# Fitting a minibinder to a MerR family regulator

The surface covered by this minibinder lies on a MerR family transcriptional regulator from Actinomycetota. It is made of helices and adjoining loops, where a tyrosine and leucines sit among charged side chains.

Target sequence: MTPTLPSVAPNSGPVSLRISEAAAQAGTSTRTLRYYEELGLLRPSRHSVGGARRYTEDDVARLRRIRELQELLGFDLGEIGDILRNEDQLAELRNEVQAGVTPERHRQILDEAMEINNRLRALVRAKQDRLQVMMQELEAKARRYRARFKELDTGSGAASRSRASG

Starting binder: MSSEEIIRSLLAEARRIKELARRGGGREARRALREFEERLRRLAGRNPDIARLLRIVERVIRFGDLTTEEIKQLAEFLIHRLESR

The binder's third helix lay against the target's R31, R34, Y35 and E38, while its fourth ran from Y35 and L39 toward D76 through D82. All structures and binding effects here come from computation, not experiment.

Each mutant was built on, and compared with, the best design so far, and only improvements were kept. Changed residues always belong to the binder, and the partners they touch to the target.

## 1. F77->V/R81->E/S84->L

On helix 4, F77 rested against L39 and G78, R81 had no stable partner, and S84 grazed D82. Predicted affinity increased, and all three changes were carried forward.

V77 packed against L77, E81 formed a salt bridge with R85, and L84 brushed D82 and R85. The binder's E76 also gained a hydrogen bond to the L77 backbone. Putting an acid near R85 plausibly helped, though its contribution was not isolated.

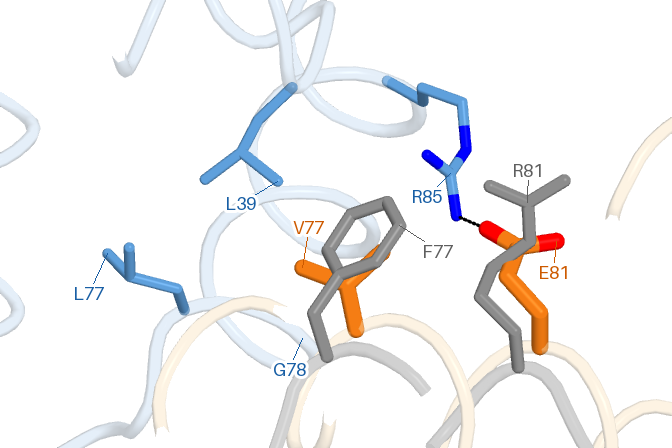
F77->V/R81->E near target L39, L77, G78 and R85, with old side chains gray, new ones orange and target residues blue. Each close-up shows one of several predicted models, with close polar atoms joined by dashes; the description keeps to bonds found in a majority of the models.

## 2. V60->I/F63->Y

On helix 3, V60 touched Y35 and E38, and F63 lay across R31, R34, Y35 and E38. The modelled interaction got much weaker.

I60 added L39 to its contacts, but Y63 kept only R34, to which it hydrogen-bonded. One polar bond may have been poor payment for broad packing.

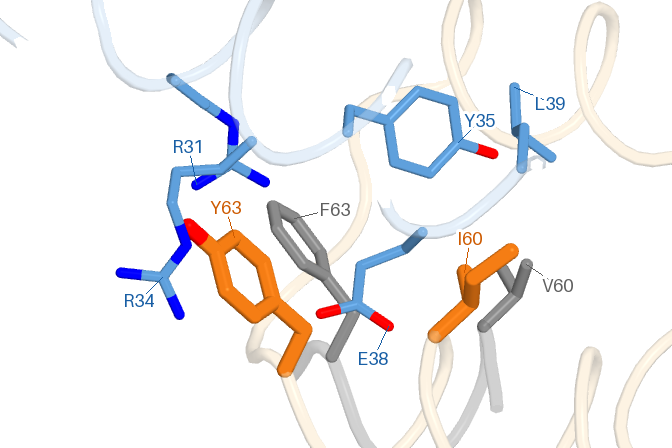
V60->I/F63->Y beside target R31, R34, Y35, E38 and L39.

## 3. F63->A/E76->R/V77->H

F63 covered the patch around Y35. The binder's E76 sat by the target's D76 and bonded to the L77 backbone, while V77 touched L77. Predicted affinity fell sharply.

No reliable binding arrangement emerged. Losing the ring and making position 77 more polar could both have removed useful packing.

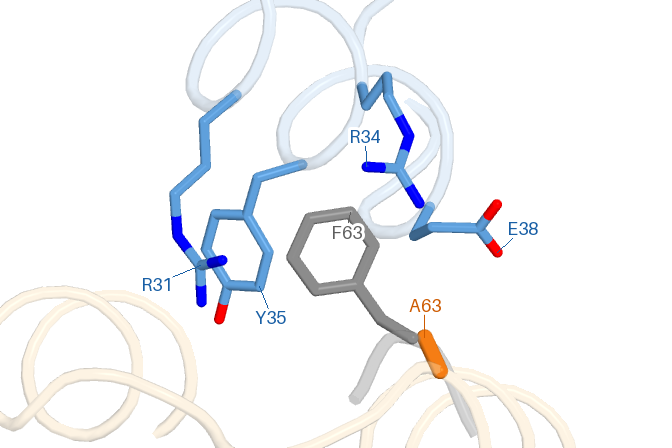
F63->A, overlaid on the earlier pose, with target R31, R34, Y35 and E38.

## 4. R59->V/V77->A

R59, on helix 3, held E38 through a salt bridge and a hydrogen bond to its backbone. V77 leaned on L77. The pair was computed to be highly unfavorable.

The binder could not be placed with confidence. Valine cannot make arginine's polar bonds and alanine offers little surface, so two supports may have gone together.

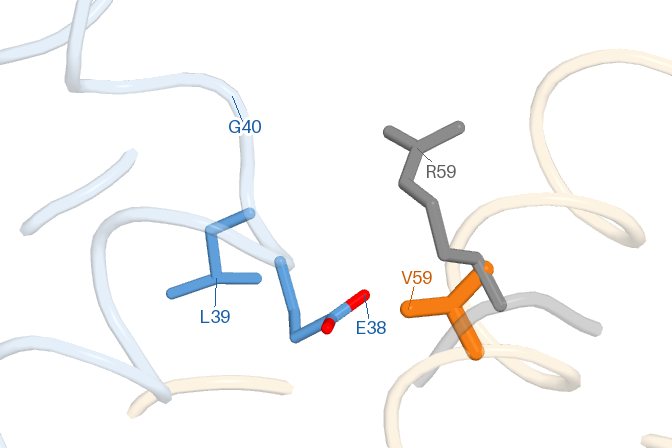
R59->V near target E38, L39 and G40.

## 5. F63->M/Q73->G

F63 spanned R31, R34, Y35 and E38, and Q73, on helix 4, touched L77. The modelled interaction got stronger, so both changes joined the best design so far.

M63 kept all of the ring's partners, while G73 only skimmed Y35 and L77. Binder V60 reached L39, and the backbones of binder G64 and L74 bonded to R31 and Y35, respectively. A flexible methionine and less bulk at 73 may have let the helices settle more snugly.

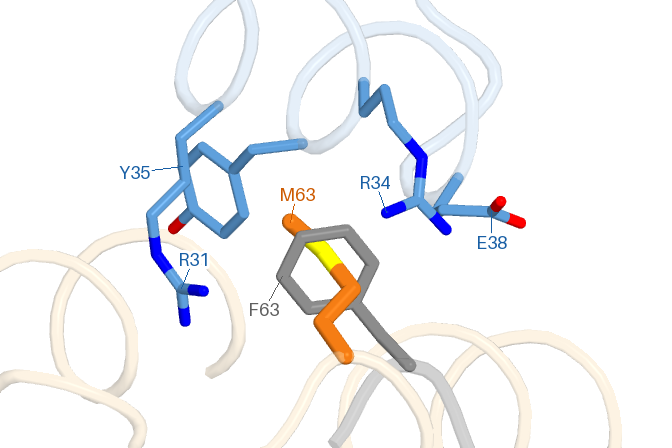
F63->M against target R31, R34, Y35 and E38.

## 6. G64->P/E76->D

G64, in the loop between helices 3 and 4, bonded to R31 through its backbone. E76 touched D76 and bonded to the L77 backbone. Predicted affinity was essentially unchanged.

Proline kept the bond to R31, presumably through its carbonyl. The shorter aspartate lost the bond to L77, and binder V60 slipped off Y35, with little apparent cost.

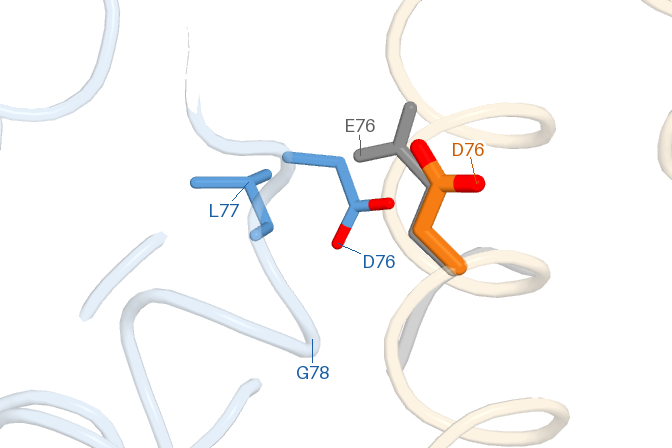
Binder E76->D beside target D76, L77 and G78.

## 7. E76->S/H80->M

E76 put a negative charge beside the target's D76, and H80, on helix 4, lay over G78 and E79. The computed effect was neutral.

Serine still touched D76, shedding both the like-charge pairing and the bond to L77, which may have offset each other. M80 kept histidine's contacts and added D82.

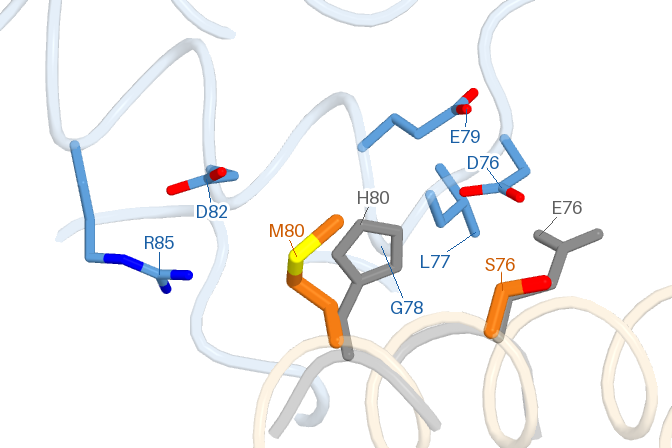
E76->S/H80->M near target D76, L77, G78, E79, D82 and R85.

## 8. E76->D/L84->S

E76 contacted D76 and the L77 backbone, while L84 only brushed R85. The modelled interaction held steady.

Aspartate again lost the bond to L77, and S84 had no lasting partner. This suggests that the leucine from mutant 1 contributed little.

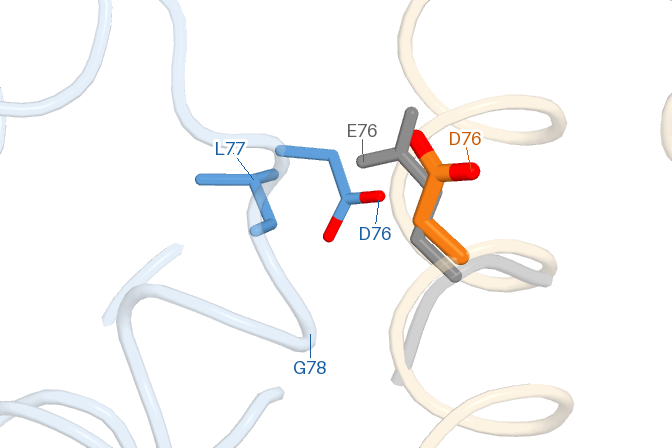
Binder E76->D with target D76, L77 and G78.

## 9. R59->Q/L66->M

R59 packed against E38 and made polar bonds to it, and loop residue L66 grazed R31. Predicted affinity stayed about level.

M66 grazed R31 too. Q59 kept the packing but lost both the salt bridge and the hydrogen bond, so those bonds appeared dispensable here.

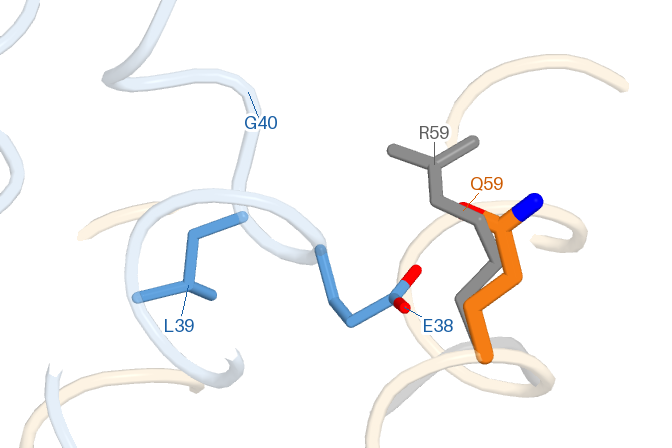
R59->Q beside target E38, L39 and G40.

## 10. R59->K/V60->K/L74->A

R59 engaged E38, and V60 nestled against Y35, E38 and L39. On helix 4, L74 touched L39 and bonded to Y35 through its backbone. This combination was computed to be strongly unfavorable.

No dependable pose was found. A charge at 60 and a smaller side chain at 74 probably disrupted the hydrophobic contact around L39.

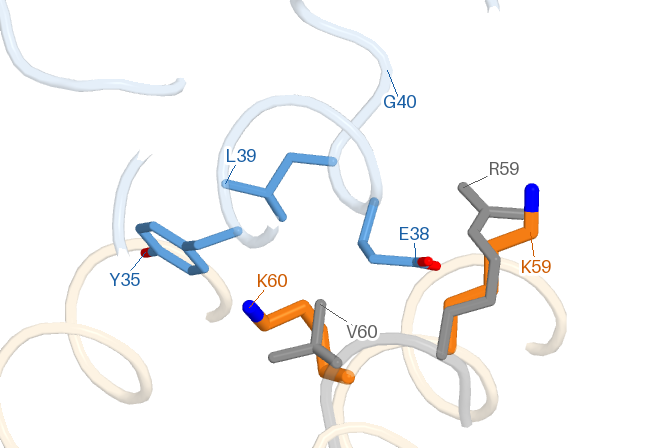
R59->K/V60->K near target Y35, E38, L39 and G40.

## 11. L66->G/E70->P

L66 lightly touched R31. E70, on helix 4, formed a salt bridge with R31 and met Y35 through packing and a backbone hydrogen bond. Predicted affinity decreased steeply.

P70 kept the Y35 contacts but lost the salt bridge, and G66 had no steady partner. Binder D65 paired with R31 instead, yet binder V60 lost Y35, E38 and L39. The altered backbone may have pulled helix 3 out of position.

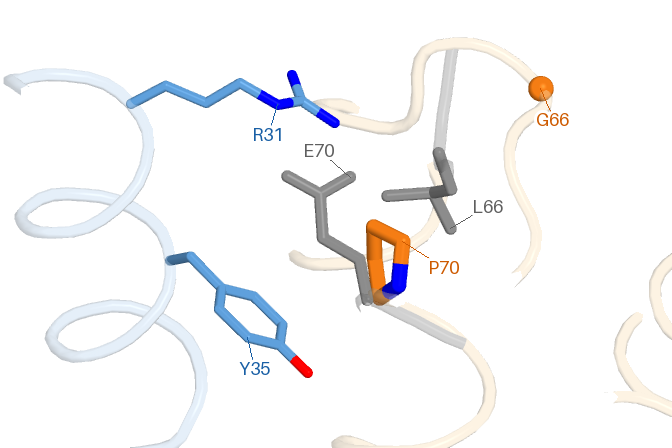
L66->G/E70->P with target R31 and Y35.

## 12. R59->I/M63->V/G64->D

R59 held E38, M63 covered the patch around Y35, and G64's backbone bonded to R31. The modelled interaction became far weaker.

I59 merely packed against E38, and neither V63 nor D64 kept a stable contact. Valine may be too short for this patch, and aspartate may not suit a turn built around glycine.

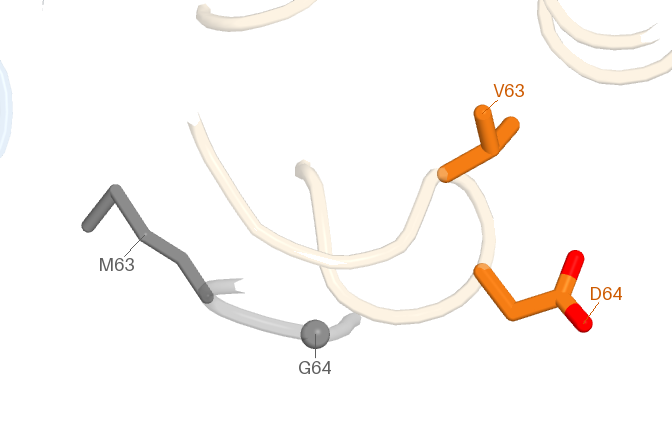
M63->V/G64->D, with the old binder overlaid on the new pose and no target residue close enough to draw.

## 13. G73->Q/L74->M/H80->F

G73 skimmed Y35 and L77, L74 contacted Y35 and L39, and H80 lay on G78 and E79. Predicted affinity decreased.

Q73 packed against Y35 and L77, M74 kept leucine's contacts, and F80 traded E79 for G81, D82 and R85. The contacts do not explain the decline, although restoring glutamine reversed part of mutant 5.

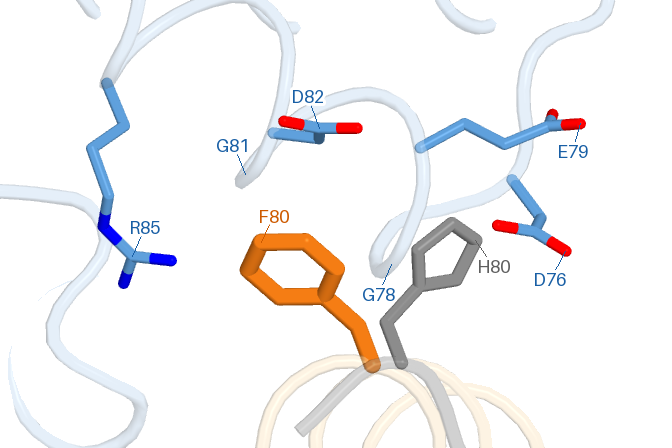
H80->F among target D76, G78, E79, G81, D82 and R85.

## 14. V60->R/E76->L/H80->N

V60 sat against Y35, E38 and L39, E76 against D76 and L77, and H80 against G78 and E79. The changes were computed to be very unfavorable.

The complex had no convincing arrangement. As with lysine in mutant 10, a long, charged side chain at 60 is a reasonable suspect.

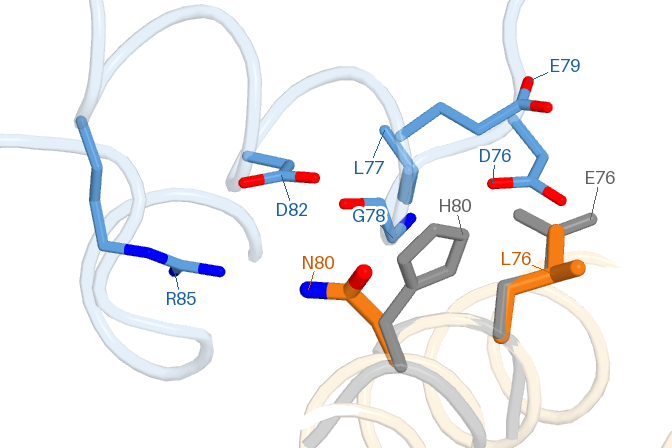
E76->L/H80->N, overlaid on the earlier pose, with target D76, L77, G78, E79, D82 and R85.

## 15. V60->A/E70->L/E76->L

V60 and E70 both packed against Y35, with E70 also bridging to R31, and E76 bordered D76. Predicted affinity dropped substantially.

No trustworthy pose resulted. Less packing at 60 and a lost charge at 70 could explain this, though leucine at 76 may share the blame.

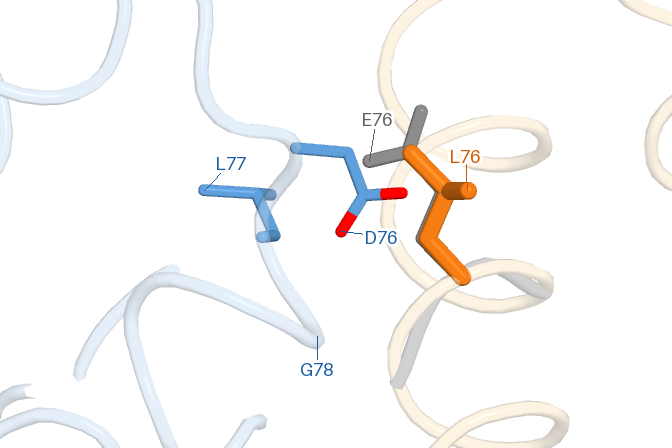
E76->L, overlaid on the earlier pose, with target D76, L77 and G78.

## 16. D65->E/E81->D

Loop residue D65 bonded to R31 through its backbone, and E81 paired with R85. The modelled interaction was about as strong as before.

E65 kept its bond, and binder M63 replaced G64 as another backbone partner for R31. D81 lost the salt bridge, casting doubt on that bridge's importance in mutant 1.

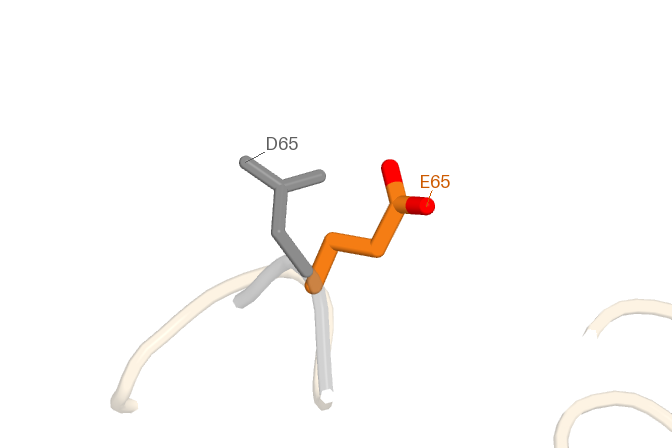
D65->E, with no target residue close enough to draw.

## 17. R59->K/G73->E

R59 gripped E38, while G73 made only glancing contact with Y35 and L77. The modelled interaction got weaker.

K59 retained just the packing against E38. E73 packed against Y35 and L77 and hydrogen-bonded to the target's Q70. Since mutant 9 tolerated the same losses at 59, bulk or charge at 73 seems the likelier cause.

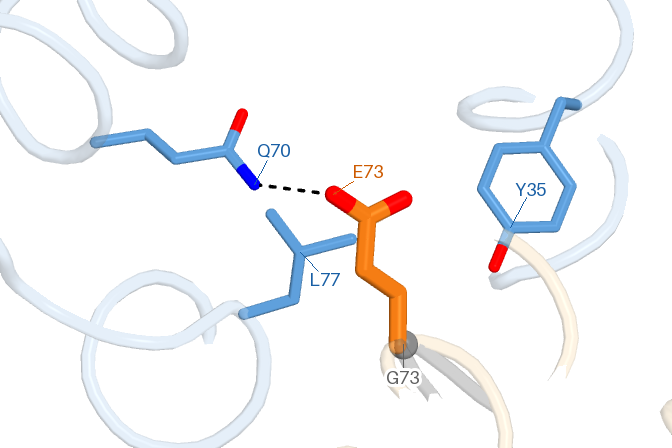
G73->E near target Y35, Q70 and L77.

## 18. I56->A/E70->A/G73->A

I56 grazed E38 and L39, E70 engaged R31 and Y35, and G73 skimmed Y35 and L77. Predicted affinity was greatly reduced.

The binder's placement became uncertain. Alanine at 70 cannot pair with R31, but the other two changes could also have disturbed the fit.

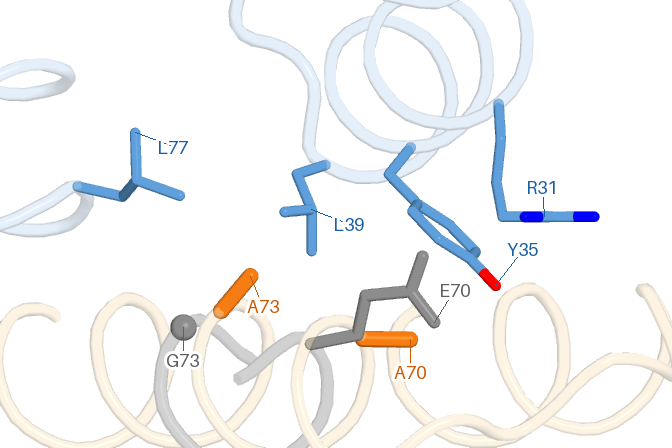
E70->A/G73->A with target R31, Y35, L39 and L77.

## What this target wants

The best design overall was mutant 5, carrying F63->M/Q73->G/F77->V/R81->E/S84->L. It had a confidently modelled interface and higher predicted affinity than the start.

Final binder: MSSEEIIRSLLAEARRIKELARRGGGREARRALREFEERLRRLAGRNPDIARLLRIVERVIRMGDLTTEEIKGLAEVLIHELELR

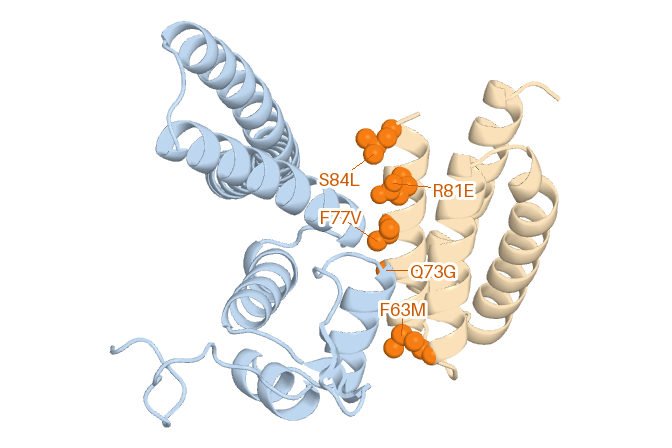
The final complex, with the target pale blue, the binder pale orange and side chains that differ from the start as orange spheres.

The predictions favor close packing around the target's Y35 and L39. On the binder, that meant compact valines at 60 and 77, leucine at 74, and methionine or phenylalanine at 63, broad enough to span R31, R34, Y35 and E38. They also favor glutamate at 70 to meet R31, a loop whose backbone bonds to that same arginine, and glycine at 73.

The edges were more forgiving. Predicted affinity survived glutamine at 59, aspartate or serine at 76, methionine at 80, aspartate at 81 and serine at 84.

Every mutant combined changes, so the warnings remain inferences. The predictions argue against positive charge at 60, a short side chain or tyrosine at 63, losing the acid at 70, and added bulk at 73.